# Nanobody design review: a Porticoccaceae carrier domain-containing protein

The target was a carrier domain-containing protein from unclassified Porticoccaceae.

Target sequence: MNTPDVISTTVYDLILASPMTKIKDVEPEHVLSEIKMDSLEKLSMAMDLEETFEIDMSDEDIEGFETVSDVITYLQRAVKSSD

Starting nanobody, numbered sequentially rather than by an antibody scheme: EVQLVESGGGLVQAGGSLRLSCAASGFTVSSNVMYWYRQAPGKEREWVAAIASRGRTVYADSVKGRFTISRDNSKNTVYLQMNSLKPEDTAVYYCNVKLISLPSGLAAYWGQGTQVTVSS

Predicted structure:
């Protein structure tokens, strides 16, 4: 079961689990590059999300993520489509 | 109990090779994304390589063409084959997994690390 709260919480937890990030709390409006989620960290996060939610993300979609909310919105749509 | 145990580190001359192993227990490596990180003295821990459950591999630019991540599912073990080693590769190497339990939890697990020292 994948409610919007579960999706958001999972994204926040993954960002906070990164050894690169220095922030204590994640907000949807955070810009990924500003919280140390560079291209490799974005790809790492995406790979974990693909495994968790059993979806596929293209490299183009992953590269296009700019904010935390971009990731959450993408997942909400992708998880709903695969149900 | 989840455990990750790295081994295979050591002292090697520049240009040499080492193979690191990460033996996992308490979960299945082939069902998760498995990572190698490294940390040199005085530096931040950095991402090195990953292998996804479906076998996709990804590498940091600094190691592409020299390092290869792989796994042996029958031994529940992930490997990092390191070729053409440079003094800059000197670090403690860590294996990592994030286990996610919907709806309520993520737990990150790290091994204790294995030292790789590359002398010039």
């Amino acid at each position: 079961m994948n409610t919007p709260d579960v999706i958001s919480t999972t994204v926040y937890d993954l960002i906070l689990a990164s050894p690169m990030t220095k922030i204590k709390d994640v907000e949807p409006e955070h810009v990924l590059s500003e919280i140390k989620m560079d291209s490799l960290e974005k790809l790492s996060m995406a790979m974990d999300l693909e495994e968790t939610f059993e979806i596929d993300m293209s490299d183009e979609d992953i590269e296009g993520f700019e904010t935390v909310s971009d990731v959450i919105t993408y997942l909400q749509r992708a998880v709903k489509s695969s149900d | 109990e989840v455990q990750l145990v790295e081994s295979g580190g050591g002292l090697v001359q520049a240009g040499g090779s080492l193979r690191l192993s990460c033996a996992a227990s308490g979960f299945t490596v082939s069902s998760n994304v498995m990572y190698w990180y490294r940390q040199a003295p005085g530096k931040e821990r950095e991402w090195v390589a990953a292998i996804a459950s479906r076998g996709r591999t990804v590498y940091a630019d600094s190691v592409k063409g020299r390092f290869t991540i792989s796994r042996d599912n029958s031994k529940n073990t992930v490997y990092l084959q390191m070729n053409s080693l440079k003094p800059e590769d000197t670090a403690v190497y860590y294996c990592n997994v994030k286990l996610i339990s919907l709806p309520s939890g993520l737990a990150a697990y790290w091994g204790q690390g294995t030292q790789v020292t590359v002398s010039s």

All structures and outcomes here were predicted, not measured, and real binding may differ.

## 1. P103K

Pro103, in the binder's CDR3, rested against Val6 on a target helix. Its replacement with lysine scored level with the starting design and was not kept. Lys103 found no stable partner, while binder Leu102 took over target Val6 and binder Leu106 reached target Ala17, which may have offset the loss.

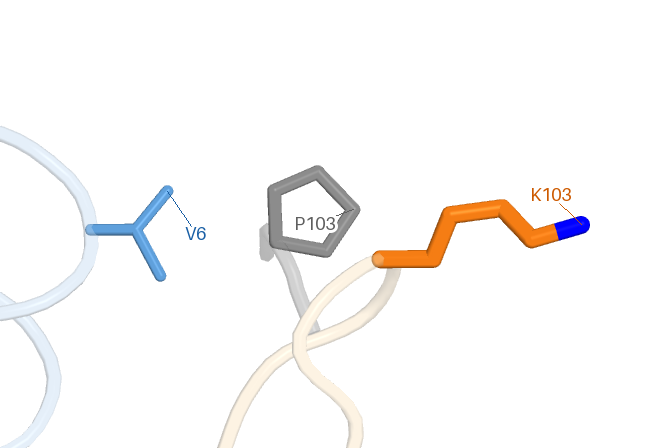
P103K near target Val6, with the old side chain gray, the new one orange and target residues blue. Only one of the repeated predictions is pictured each time, with dashes for its possible hydrogen bonds; the text counts only contacts that most of the models share.

## 2. P103Y

The same proline beside target Val6 became tyrosine. Again the variant scored about the same as the start, and proline stayed. The aromatic ring made no lasting contact, and binder Leu102 once more covered Val6, suggesting that the proline's contact was replaceable.

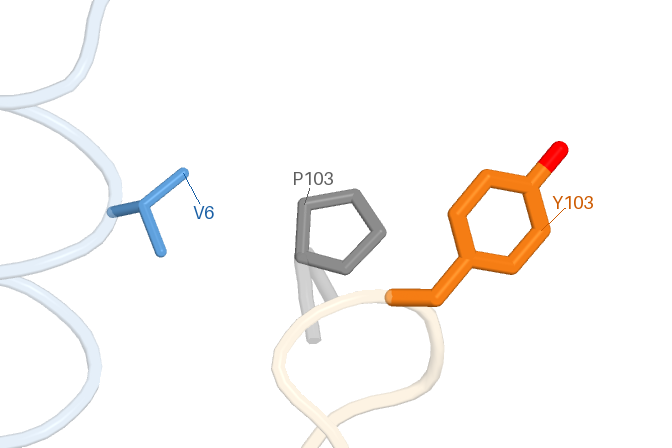
P103Y beside target Val6.

## 3. Y35K

Tyr35 in CDR1 lay against the target's helical Ser44 and Asp48 and hydrogen-bonded to both. Lysine here scored above the start, giving a new best design so far. It preserved the bonds to the backbone and side chain of Ser44 and formed a salt bridge with Asp48.

In the binder's framework, Tyr37 gained hydrogen bonds to target Glu41 and Ser44, and Glu44 met target Met20. This richer polar network probably outweighed the packing lost between binder Ile100 and target Thr52, and between binder Pro103 and target Val6.

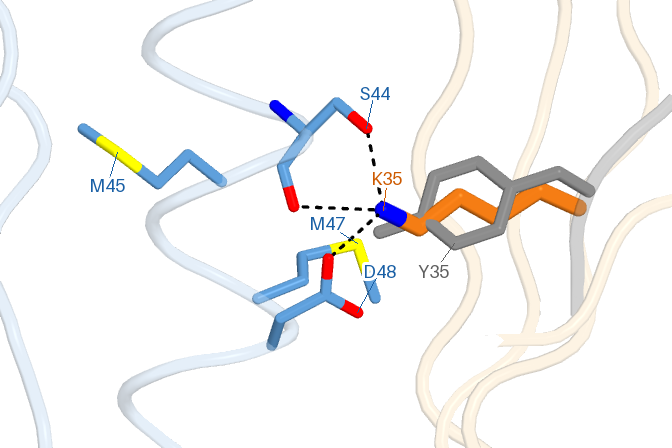
Y35K with target Ser44, Met45, Met47 and Asp48.

## 4. S53D

Ser53 in CDR2 hydrogen-bonded to target Glu51. With aspartate in its place, the variant scored below the best design so far and was dropped. Asp53 still touched Glu51, but a hydrogen bond had given way to two neighboring negative charges. Repulsion likely cost more than was recovered elsewhere, including through a salt bridge from binder Arg54 to target Asp56.

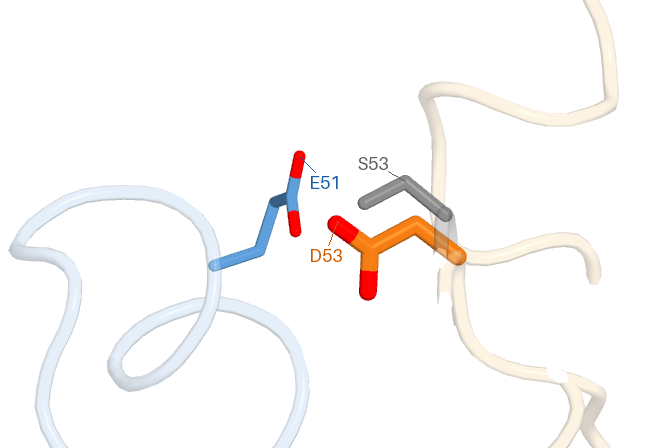
S53D next to target Glu51.

## 5. I100Y

Ile100 in CDR3 only grazed target Leu14, Asp48 and Thr52. The tyrosine variant scored below the best design so far, so isoleucine remained. Tyr100 merely brushed target Thr10, and binder Leu102 came away from Thr52. The larger ring may have displaced the loop without finding useful packing of its own.

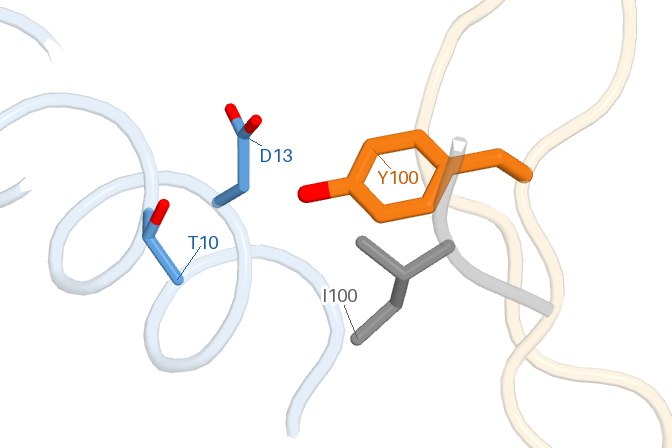
I100Y with target Thr10 and Asp13, the old binder overlaid on the new pose.

## 6. V58M

Val58 in CDR2 sat on a hydrophobic patch formed by target Leu43 and Met47. Methionine scored above the best design so far and was carried forward alongside Y35K. It contacted the same pair, which its longer, flexible side chain perhaps fitted more closely. Binder Tyr37 also packed against target Glu41, and binder Arg54 paired with target Asp56.

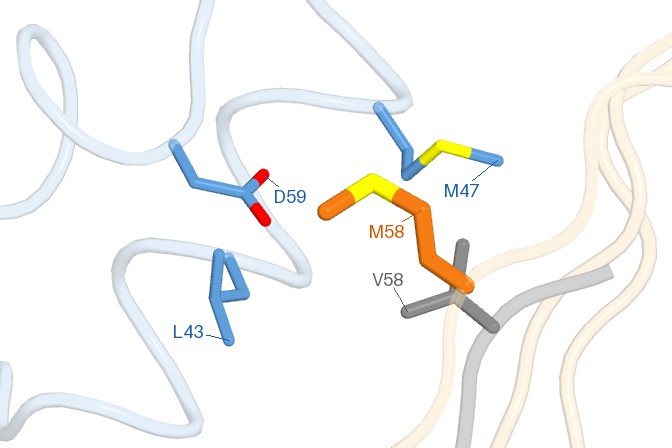
V58M with target Leu43, Met47 and Asp59.

## 7. A52K

Ala52 in CDR2 scarcely reached target Met47 and Glu51. Mutating it to lysine produced a variant that scored above the best design so far and replaced it. Lys52 lay along Met47 and formed a salt bridge with target Glu50, a plausible match for a hydrocarbon stem with a charged tip. The gain came despite lost salt bridges from binder Glu44, Arg54 and Arg56 to target Lys22, Asp56 and Asp59, respectively.

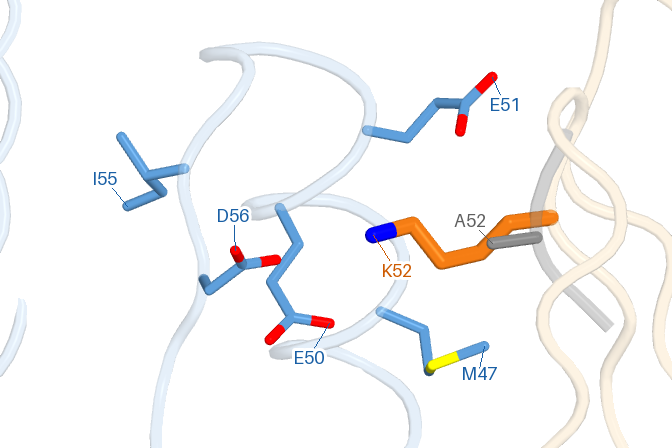
A52K among target Met47, Glu50, Glu51, Ile55 and Asp56.

## 8. L106F

Leu106 in CDR3 leaned on the target's helical Asp13 and Leu14. Phenylalanine scored below the best design so far and was set aside. The ring contacted target Thr10 and Leu14, while binder Lys98 lost Leu14 and binder Leu102 lost target Thr52. The extra bulk seemed to disturb neighboring CDR3 packing.

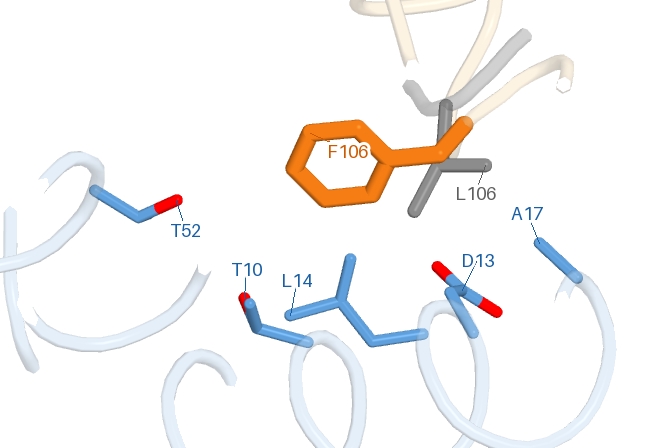
L106F with target Thr10, Asp13, Leu14, Ala17 and Thr52.

## 9. K35Y

Binder Lys35, bonded to target Ser44 and paired with target Asp48, was returned to tyrosine. The reversion scored below the best design so far and was not adopted. Tyr35 hydrogen-bonded to both residues and also touched target Met47, but the salt bridge disappeared and binder Tyr37 lost target Glu41. Those losses apparently mattered more than the contacts gained by binder Glu44 and Trp47.

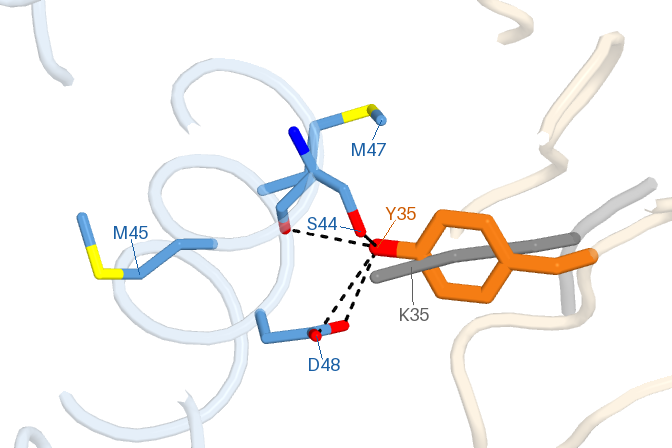
K35Y beside target Ser44, Met45, Met47 and Asp48.

## 10. R56N

Arg56 in CDR2 formed salt bridges with target Glu50 and Asp56. Asparagine scored on a par with the best design so far, which stayed unchanged. Asn56 held no steady contact, so the bridges appeared dispensable, possibly because binder Lys52 already engaged Glu50.

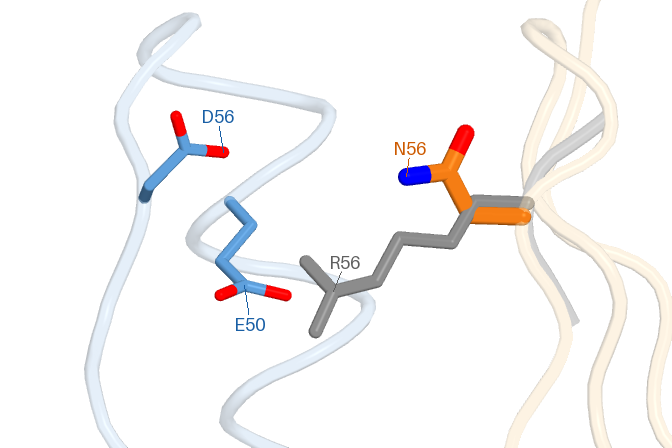
R56N near target Glu50 and Asp56.

## 11. R56Y

Tyrosine next replaced binder Arg56, the partner of target Glu50 and Asp56. This variant scored neither clearly above nor below the best design so far, and arginine was retained. Tyr56 only skimmed target Met47, further suggesting that this position contributed little.

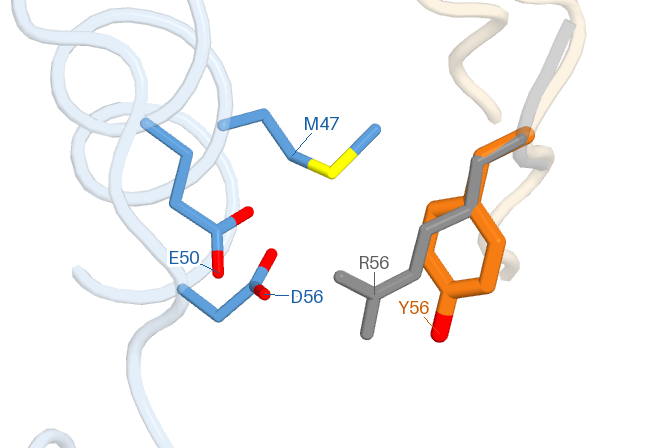
R56Y with target Met47, Glu50 and Asp56.

## 12. K35R

Binder Lys35, which engaged target Ser44 and Asp48, was exchanged for arginine. The result scored far below the best design so far and was discarded. Arg35 made the same kinds of bonds to both residues, but binder Tyr37 lost its hydrogen bonds to target Glu41 and Ser44 and its packing against Glu41. The broad guanidinium group may have disrupted that network, so positive charge alone seemed insufficient.

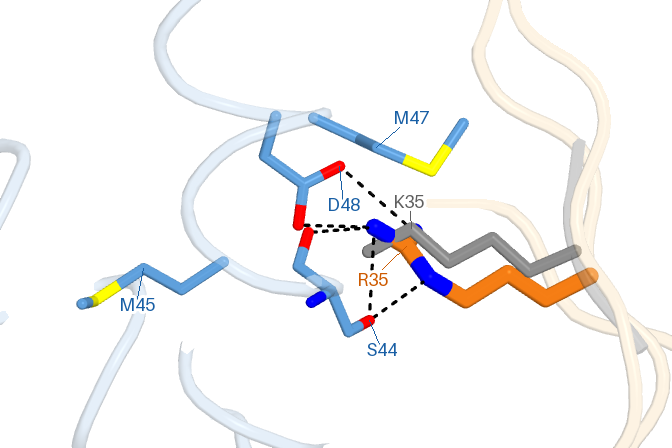
K35R with target Ser44, Met45, Met47 and Asp48.

## 13. K52H

Binder Lys52 rested on target Met47 and bridged to target Glu50. Histidine scored about even with the best design so far, leaving lysine in place. His52 packed against both residues and hydrogen-bonded to Glu50. Binder Arg54 also gained bonds to the target backbone at Glu50 and Ile55 and a salt bridge to target Asp56. Reach and a polar group may therefore have been enough at position 52.

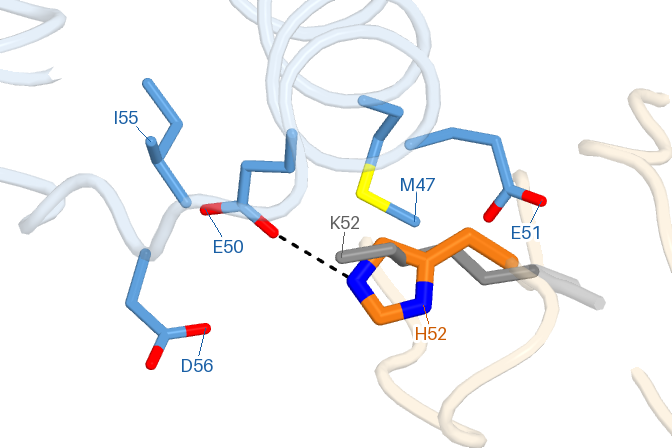
K52H among target Met47, Glu50, Glu51, Ile55 and Asp56.

## 14. R54H

Arg54 in CDR2 had no persistent target contact in the best design so far. The histidine variant scored much the same and was not kept. His54 likewise found no partner. Target Met47 lost contact with binder Val33 and Lys52 but met binder Trp47, apparently an even trade.

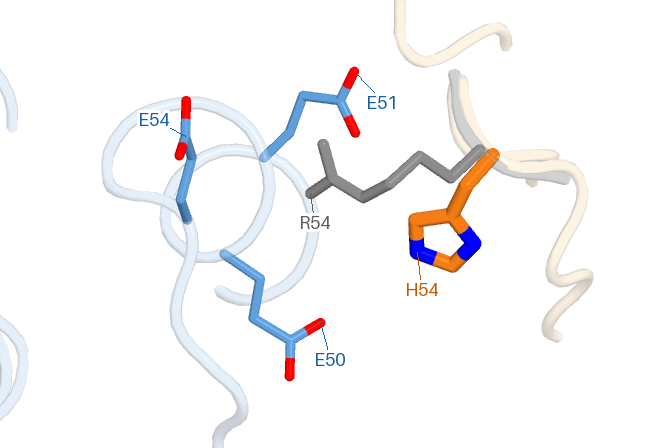
R54H near target Glu50, Glu51 and Glu54.

## 15. I100L

Binder Ile100, lightly touching target Leu14 and Thr52, became its isomer leucine. This scored below the best design so far, and isoleucine stayed. Leu100 had no stable contact, binder Val33 lost target Met47, and binder Leu102 lost Thr52, as it had with I100Y. Direct contacts explained little; isoleucine's beta-branched shape may have helped position CDR3.

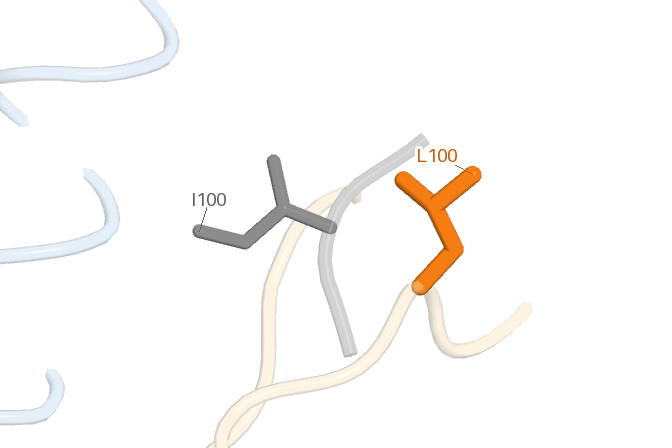
I100L, with the old binder overlaid on the new pose and no target residue near enough to draw.

## 16. K35H

Histidine replaced binder Lys35, which hydrogen-bonded to target Ser44 and formed a salt bridge with target Asp48. The variant scored above the best design so far and took its place. His35 packed against Ser44 and hydrogen-bonded to Asp48, while binder Lys52 gained a salt bridge to target Asp56. Like lysine, and unlike tyrosine or arginine, histidine let binder Tyr37 bond to target Glu41. Its compact ring probably satisfied Asp48 without crowding that network.

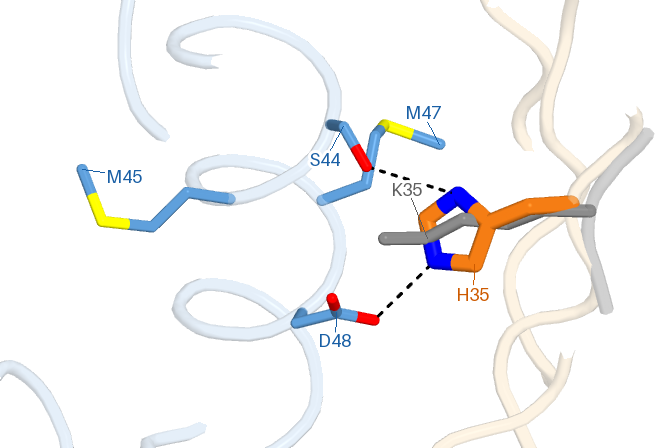
K35H beside target Ser44, Met45, Met47 and Asp48.

## 17. I51N

Ile51 in CDR2 made only glancing contact with target Met47. Asparagine scored level with the best design so far and was not carried forward. Asn51 remained just as peripheral, and a new hydrogen bond from binder Arg56 to the backbone of target Met57 brought no evident benefit.

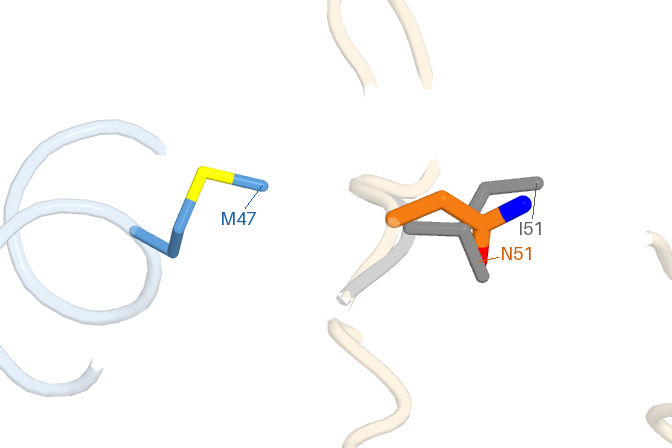
I51N near target Met47.

## 18. I51L

Binder Ile51, at the edge of target Met47, was then mutated to leucine. The variant scored about the same as the best design so far, so isoleucine remained. Leu51 made no lasting contact, and binder Lys52 lost its bridge to target Asp56, suggesting that neither interaction was essential.

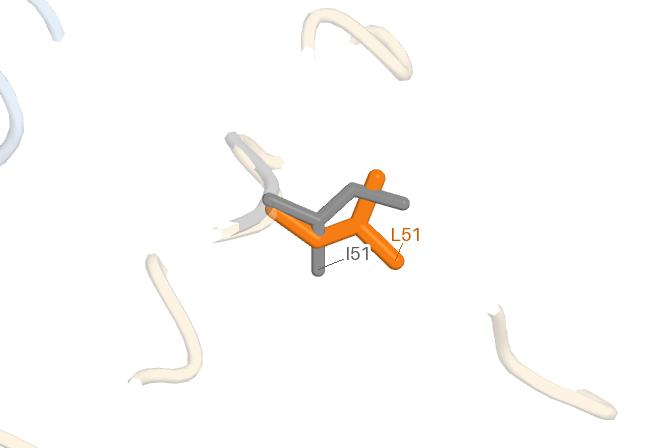
I51L, with no target residue near enough to draw.

## The final design and what the target favored

The best design overall was variant 16, carrying Y35H/A52K/V58M. It scored far above the start, and its interface was predicted with confidence.

Final sequence: EVQLVESGGGLVQAGGSLRLSCAASGFTVSSNVMHWYRQAPGKEREWVAAIKSRGRTMYADSVKGRFTISRDNSKNTVYLQMNSLKPEDTAVYYCNVKLISLPSGLAAYWGQGTQVTVSS

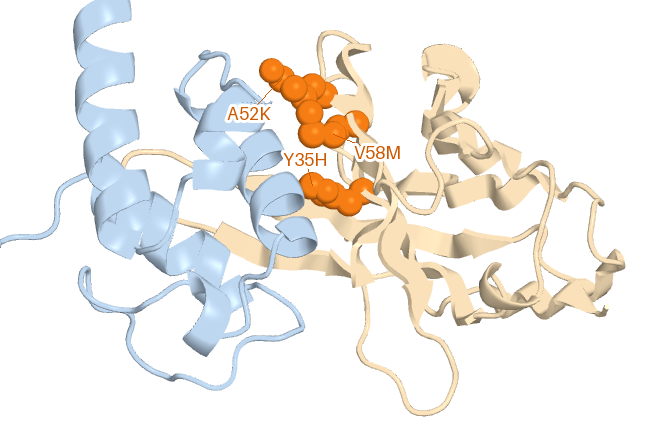
The final complex, with the target pale blue, the binder pale orange and the Y35H/A52K/V58M side chains as orange spheres.

The predictions favored a binder centered on the target's helical stretch from Leu40 to Thr52. At binder position 35, they preferred a polar side chain that engaged target Ser44 and Asp48 while leaving binder Tyr37 bonded to target Glu41: histidine first, then lysine. Methionine at binder position 58 suited target Leu43 and Met47, and either lysine or histidine at position 52 spanned target Met47 and Glu50. Binder Ser53 supplied a neutral hydrogen-bond partner for target Glu51.

Around this core, binder Trp47 covered target Leu40 and Leu43, binder Trp110 met target Pro19, and binder Lys98 paired with target Asp48, though no mutation tested them. The substitutions tried at binder positions 51, 54, 56 and 103 made little difference. The predictions argued against tyrosine and especially arginine at 35, aspartate at 53, tyrosine or leucine in place of Ile100, and phenylalanine in place of Leu106.